Reading a nanobody interface through its substitutions

The target is a DUF2442 domain-containing protein from Accumulibacter sp., possibly a single domain of it.

Target sequence: MDWEVLEARVLEHGRFHVKFADGLEGTVRFAPTAYRGVFAKLRDPEMFRQLYVNGYFVTWPGELDLAPDAMHHFIKESGEWLLQ

Starting nanobody: QVQLVETGGGLVQAGGSLRLSCAASGRGFSLYIMAWFRQAPGTEREFVALISSDGSTKYADSVKGRFVISRDNDKNMAYLQMNSLKSEDTAIYYCGATWAAGSGRPRSEDYYQYWGQGTQVTVSS

Backbone model:
């Protein structure tokens, strides 16, 4: 699928780079307001850095993954998804 | 920003039907998971139904066969059709949304990032 994640790399707390199977690349950035619900634990920089790719998903420990179709859509639109 | 507003609650007799609506604002409506939860006084929010971005659905056992969740991406709306209502369905109903993919625990209220203010459903016997 076009939005399958191949690689992801943390750039800093709240920001990471991602590369998709279709060659699209870009960044995701977490606004201060984004750290809510299941994403609240990522307010801790140490937890955020533990990002990895699992089964073509960007994943953090504790069964947290970010929707790859949403990442692909917003990155395709503007190169960066500001998750708010 | 995702913002959610529920409507459609009210008083209904047991055995009756009611349709709840959740109006969403913000970008990307078609791309996140939408869910309905409900909360009776003194309890935690309990899962009712969810609909994923691909249209797949899941239901709590207590509502299967009676409730139908749906979404209309053109109108940025999610719906909960509630049929054969029982007094046990009395609660405040909340819609929730999340950018998390559904591989985790989407039946847990902690999974959702955005919530509406809720709409009251009261089922009288």
């Amino acid at each position: 699928m076009d939005w399958e994640v191949l690689e992801a790399r943390v750039l800093e707390h709240g920001r990471f780079h991602v590369k998709f199977a279709d060659g699209l690349e870009g960044t995701v950035r977490f606004a201060p307001t984004a750290y809510r619900g299941v994403f609240a634990k990522l307010r801790d920089p140490e937890m955020f850095r533990q990002l990895y790719v699992n089964g073509y998903f960007v994943t953090w420990p504790g069964e947290l993954d970010l929707a790859p179709d949403a990442m692909h859509h917003f990155i395709k639109e503007s190169g960066e998804w500001l998750l708010q | 920003q995702v913002q959610l507003v529920e409507t459609g609650g009210g008083l209904v007799q047991a055995g009756g039907s009611l349709r709840l609506s959740c109006a969403a604002s913000g970008r990307g409506f078609s791309l996140y998971i939408m869910a309905w939860f409900r909360q009776a006084p003194g309890t935690e929010r309990e899962f009712v139904a969810l609909i994923s971005s691909d249209g797949s659905t899941k239901y709590a056992d207590s509502v299967k066969g009676r409730f139908v969740i749906s979404r209309d991406n053109d109108k940025n709306m999610a719906y909960l059709q509630m049929n054969s209502l029982k007094s046990e369905d009395t609660a405040i109903y909340y819609c929730g949304a999340t950018w998390a993919a559904g591989s985790g625990r989407p039946r847990s209220e902690d999974y959702y990032q955005y919530w509406g203010q809720g709409t009251q459903v009261t089922v009288s016997s």

The target's site combines helical residues (including F39, D69, A70, H73, F74 and E77), strand residues (F57, D65, W81 and L83) and loops bearing R36, V38, E63, A67 and Q84. The nanobody meets it mainly through CDR3, with help from CDR1 and CDR2. Numbering is sequential along each chain, not by an antibody scheme.

All structures and binding outcomes here come from computation, not measurement. Each trial modifies the best design so far and is compared with it. Substitutions are always in the binder, and the residues they touch are the target's.

Trial 1. What does L31Y/T98V do? In CDR1, L31 rests against D69, A70, H73 and F74, while T98 in CDR3 grazes V38 and F39.

Prediction: The pair is predicted to be harmless, but is not kept. Y31 retains all of leucine's partners except F74, and valine, shaped much like threonine, makes the same faint contacts.

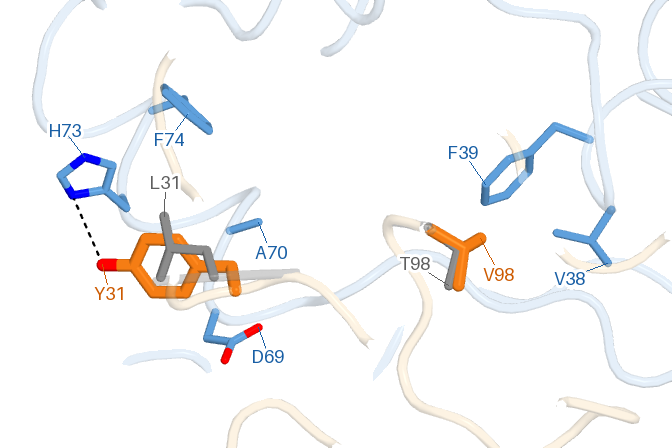
L31Y/T98V near V38, F39, D69, A70, H73 and F74, with old side chains gray, new ones orange and target residues blue. These views use one predicted model apiece and draw its polar contacts as dashes; a bond that most other predictions lack is treated as absent in the text.

Trial 2. What follows from S53P/T98I/W99Y? S53 in CDR2 hydrogen-bonds to D69, and T98 is barely engaged. W99 in CDR3 lies against A70, F74, W81 and L83, with a backbone hydrogen bond to A67.

Prediction: A large predicted loss, with no reliable pose. Proline lacks serine's hydroxyl and tyrosine offers less nonpolar surface than tryptophan, but the causes cannot be separated.

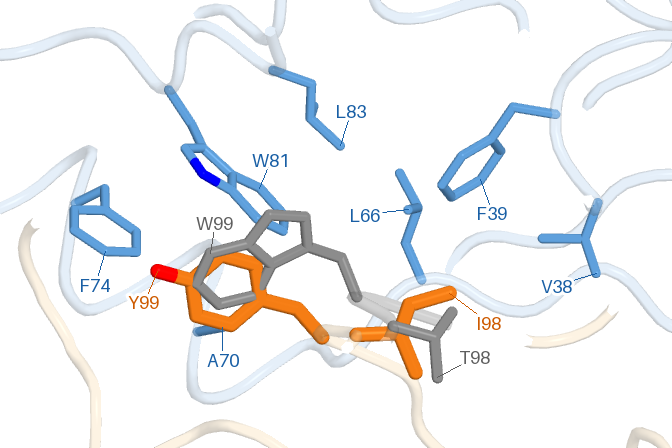
W99Y and T98I with V38, F39, A70, F74, W81 and L83.

Trial 3. How does T98Y/A100L fare? T98 brushes V38 and F39, and A100, also in CDR3, sits against F39.

Prediction: It is computed to be strongly unfavorable, and the binder cannot be placed with confidence. Both side chains grow, perhaps beyond the room available beside F39.

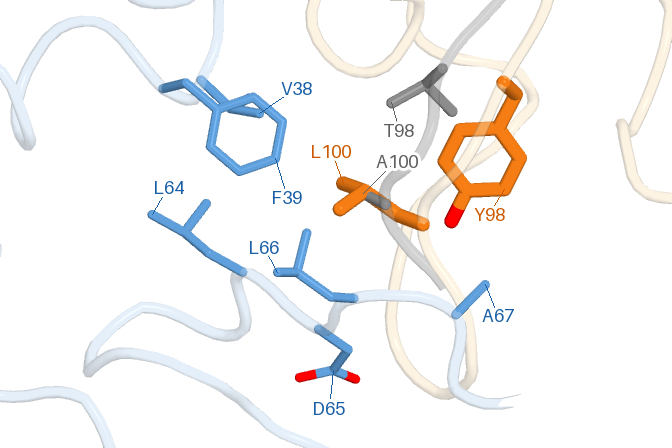
A100L/T98Y near V38, F39, D65 and L66.

Trial 4. What about L31K/A100Y/D110S? L31 covers D69, A70, H73 and F74, A100 meets F39, and D110 in CDR3 shares a backbone hydrogen bond with V38.

Prediction: The variant underperforms in silico. K31 loses F74, S110 keeps the backbone bond, and Y100 adds L64, D65 and a hydrogen bond to the E63 backbone. Binder W99 trades A70 and F74 for A34, F39 and L66, suggesting that the bulky tyrosine may displace it.

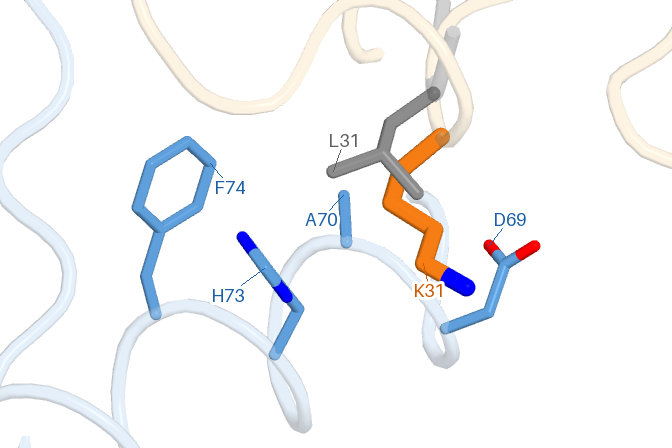
L31K beside D69, A70, H73 and F74.

Trial 5. What comes of Q113R/Y114H at the end of CDR3? Q113 lies against R36 and F39, and Y114 against R36 and Q84.

Prediction: The pair is predicted to be very harmful, leaving no dependable pose. The new arginine may repel R36, and histidine offers it a smaller ring.

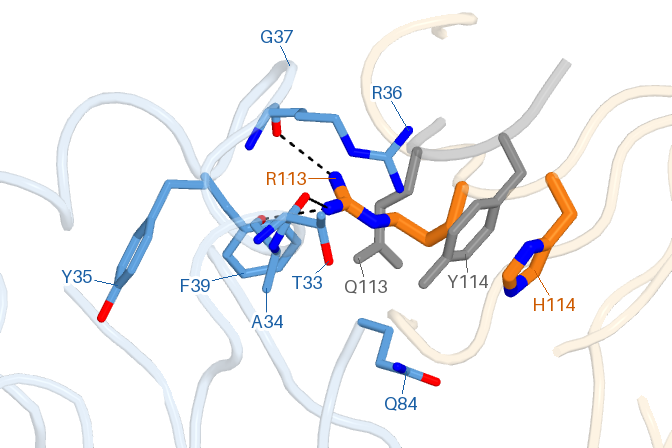
Q113R/Y114H near R36, F39 and Q84.

Trial 6. How does W99Y/D110Q compare? W99 fills the hydrophobic patch of A70, F74, W81 and L83, and D110 bonds to V38 through its backbone.

Prediction: It badly underperforms in silico, without a convincing pose. Glutamine could make the same backbone bond, so the smaller, more polar ring at 99 is the likelier cause.

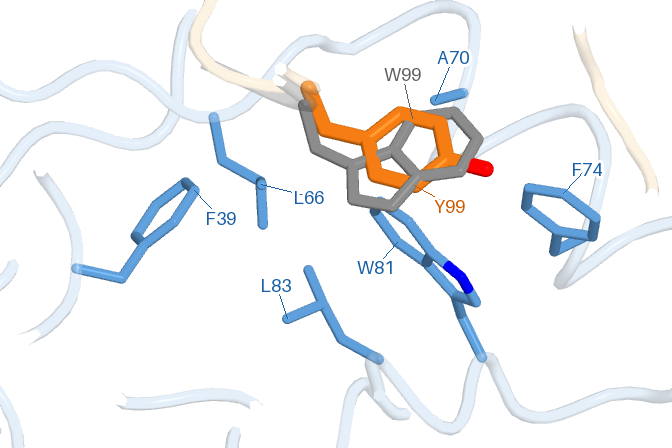
W99Y with A70, F74, W81 and L83.

Trial 7. What does A100T/S103M bring? A100 touches F39, and S103 in CDR3 hydrogen-bonds to D65.

Prediction: The computed effect is neutral, and the pair is set aside. T100 still meets F39, and M103 replaces the hydrogen bond with packing against F57 and D65. Binder W99 leaves A70 and F74 here too, so that shift need not be costly.

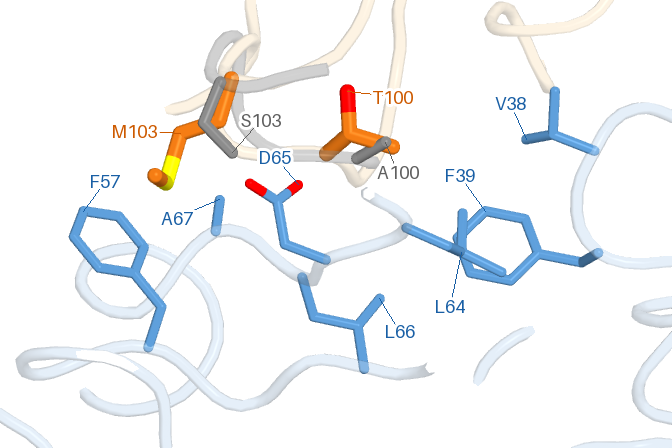
A100T/S103M near F39, F57 and D65.

Trial 8. What happens with S52R/Y111F? S52 in CDR2 has no lasting target contact, and Y111 in CDR3 leans on V38.

Prediction: A predicted gain, and both substitutions are carried forward. R52 makes no steady contact, F111 only grazes V38 in this model, and binder A101 loses F57 and a hydrogen bond to D65. The contacts do not explain the improvement.

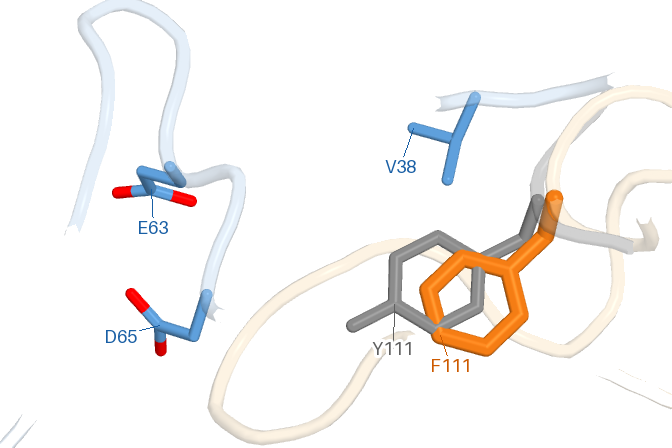
Y111F with V38, E63 and D65.

Trial 9. What is the effect of W99I/Y114N? W99 contacts A70, F74, W81 and L83, and Y114 contacts R36 and Q84.

Prediction: The pair is computed to be highly unfavorable, and no trustworthy pose emerges. Removing both rings probably strips away too much packing surface.

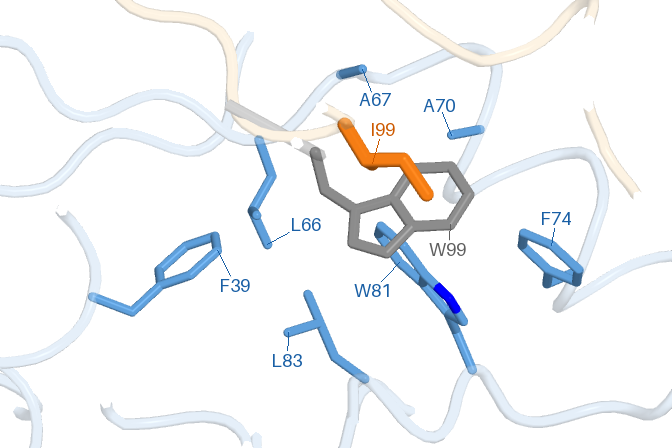
W99I near A70, F74, W81 and L83.

Trial 10. How about L31Y/S108E? L31 now touches D69, A70 and H73, while S108 in CDR3 has no steady partner.

Prediction: This outperforms in silico and becomes the best design so far. Y31 meets the same residues, and E108 stays unengaged. Since L31Y appeared in the neutral trial 1, the glutamate may contribute, though neither is tested alone.

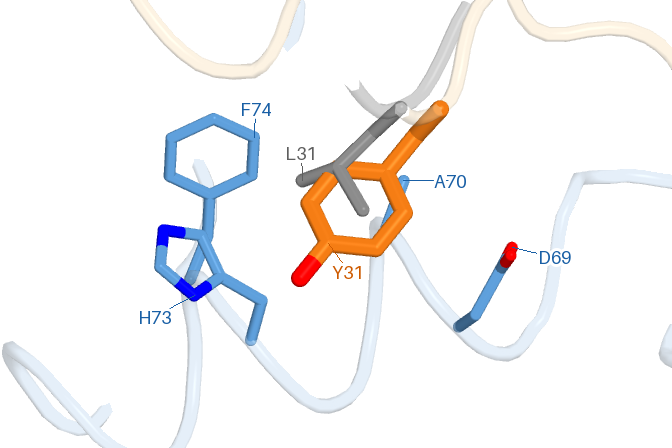
L31Y beside D69, A70, H73 and F74.

Trial 11. What does G102N/D110T do in CDR3? G102 skims D65, and D110 has its backbone bond to V38.

Prediction: No appreciable change is predicted, so neither is kept. N102 gains F57 and a backbone hydrogen bond to D65, to no net benefit. T110 preserves the V38 bond, which evidently does not require aspartate.

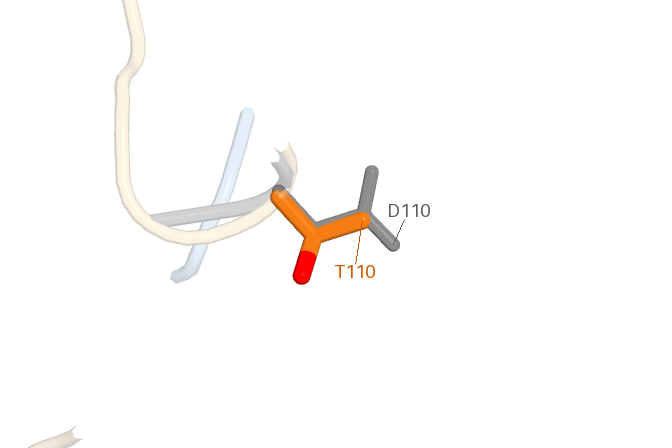
D110T, with no target residue close enough to be drawn.

Trial 12. What results from Y31K/A100E? Y31 lies along D69, A70 and H73, and A100 against F39.

Prediction: A large predicted loss, with the pose left uncertain. Glutamate brings charge beside nonpolar F39 and possibly near acidic D65, while lysine gives up the ring at 31.

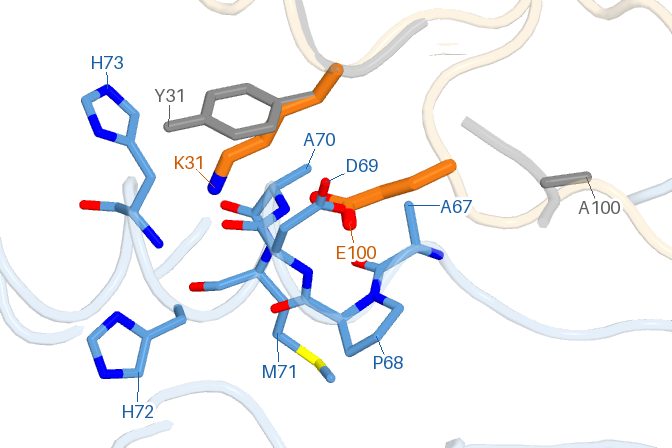
A100E/Y31K laid onto the earlier design's pose, near A67, D69, A70 and H73.

Trial 13. How does Y31F/F111I fare? Y31 touches D69, A70 and H73, and F111 now rests on V38.

Prediction: It is predicted to be very harmful. F31 keeps its partners, but I111 hardly reaches V38. Binder W99 moves off A70 and F74, and binder Y114 loses R36. The ring at 111 may help seat CDR3, although the missing hydroxyl at 31 could also matter.

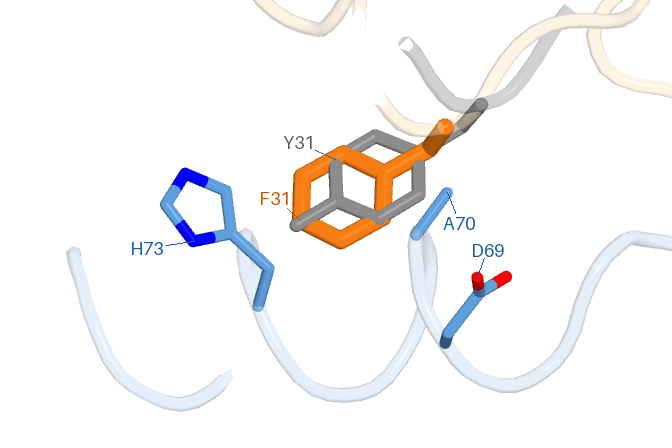
Y31F with D69, A70 and H73.

Trial 14. What follows from Y32L/S56R/K58E? Neither Y32 in CDR1 nor S56 and K58 in CDR2 touch the target steadily.

Prediction: The combination is computed to be favorable, and all three are kept. The new residues make no steady contact either, so any benefit is presumably indirect, perhaps through loop shape.

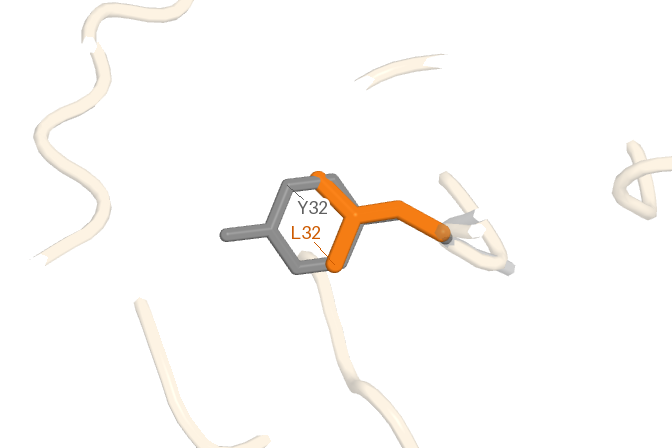
Y32L, with no target residue near enough to be drawn.

Trial 15. What about Y31E/T98I/Y112F? Y31 meets D69, A70 and H73, T98 grazes V38 and F39, and Y112 in CDR3 brushes G37.

Prediction: The variant severely underperforms in silico. E31 keeps the same neighbors, putting like charges together at D69. I98 now presses on F39 while binder A100 loses it, which suggests crowding. F112 still only brushes G37.

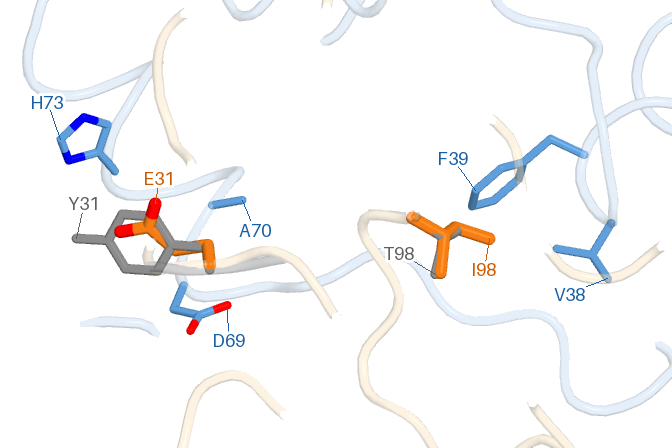
Y31E and T98I near V38, F39, D69, A70 and H73.

Trial 16. What comes of S53V/F111L? S53 by now only skims D69, and F111 leans on V38.

Prediction: A predicted loss. The contacts are unchanged and offer no explanation, though valine cannot hydrogen-bond through its side chain and leucine lacks a flat ring.

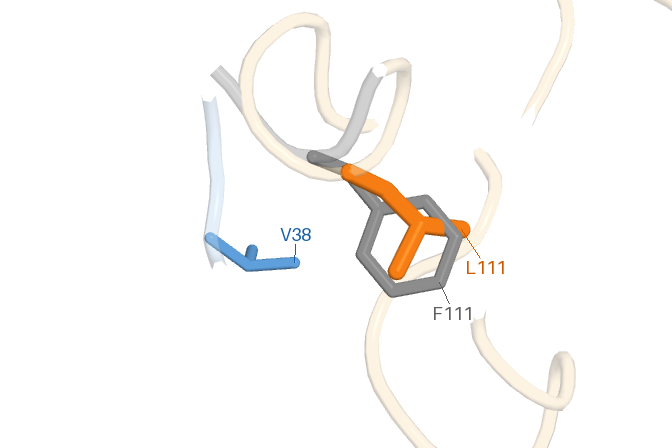
F111L beside V38.

Trial 17. How does G104Y/Y112S/Y114W compare? In CDR3, G104 grazes E63, Y112 grazes G37, and Y114 contacts R36 and Q84.

Prediction: It is computed to be strongly unfavorable. Y104 and S112 remain marginal, W114 loses Q84, and binder F111 comes off V38. The changes may together reshape the loop.

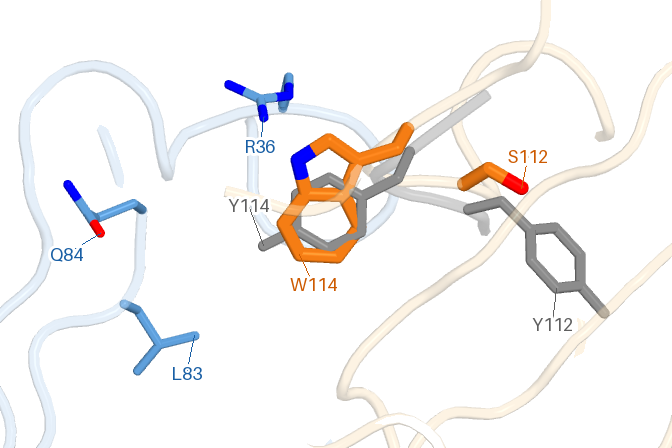
Y114W and Y112S near R36, L83 and Q84.

Trial 18. What does R56S/R107G/F111Y do? R56 in CDR2 and R107 in CDR3 have no steady partners, and F111 sits on V38.

Prediction: The set is predicted to be harmless, but is not adopted. S56 and G107 stay unengaged, and Y111 still meets V38. Either ring seems to serve, and neither arginine appears essential.

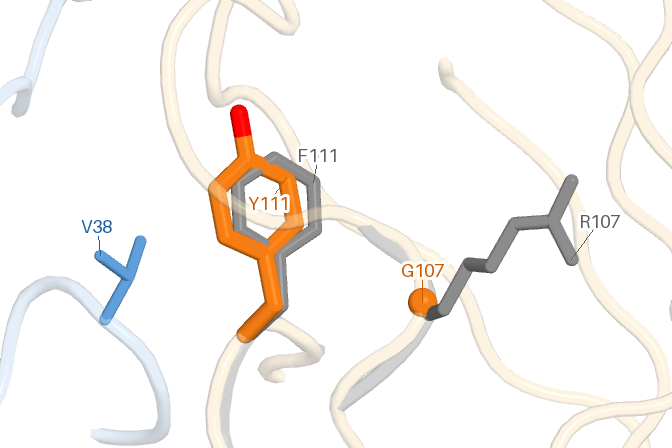
F111Y and R107G, with V38 drawn.

Trial 19. What happens with A101Y/G104H/Y114S? A101 in CDR3 touches F57 and D65 and hydrogen-bonds to D65 through its backbone. G104 skims E63, and Y114 contacts R36 and Q84.

Prediction: A predicted loss. Y101 adds A67 and P68 but loses one bond to D65, H104 touches E63 and bonds to its backbone, and S114 hydrogen-bonds to R36. These additions may not repay the lost packing at 114.

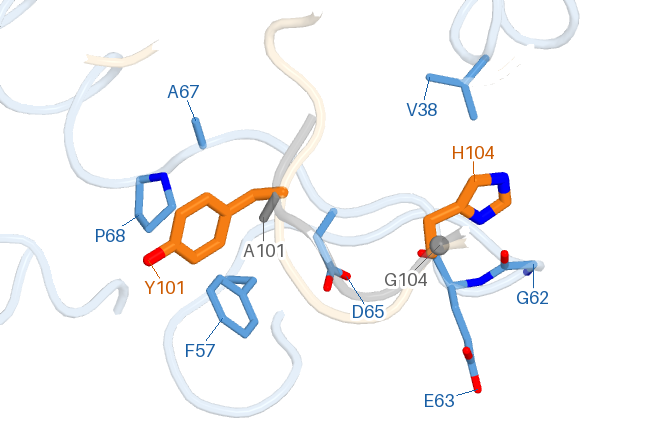
A101Y/G104H near F57, E63, D65, A67 and P68.

The best design overall comes from trial 14 and carries L31Y/Y32L/S52R/S56R/K58E/S108E/Y111F. It far outperforms the start in silico, with a confidently modelled interface.

Final nanobody: QVQLVETGGGLVQAGGSLRLSCAASGRGFSYLIMAWFRQAPGTEREFVALIRSDGRTEYADSVKGRFVISRDNDKNMAYLQMNSLKSEDTAIYYCGATWAAGSGRPREEDFYQYWGQGTQVTVSS

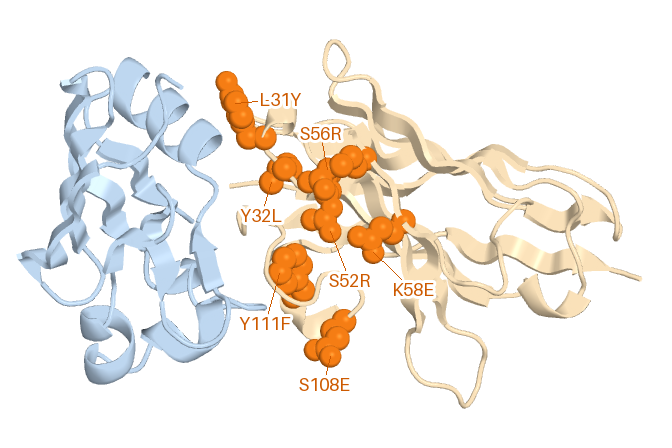
The final complex, with the target pale blue, the binder pale orange and side chains that differ from the start as orange spheres.

For this target, the predictions favor a CDR3 that keeps its original core: tryptophan at 99 against A70, F74, W81 and L83, a small residue at 100 beside F39, and alanine at 101 along D65. They favor phenylalanine or tyrosine at 111 over V38, and Q113 and Y114 beside R36. In CDR1, the final model has Y31 on D69, A70 and H73, and R27 touching F74 and forming a salt bridge with E77. Positions 102, 103 and 110 appear more forgiving, and the predicted gains all involve positions with no steady target contact.

The predictions argue against replacing W99 or Y114, placing charge at 31, putting bulk at 98 or 100, or using an aliphatic side chain at 111. Every trial combines substitutions, so each of these preferences remains an inference.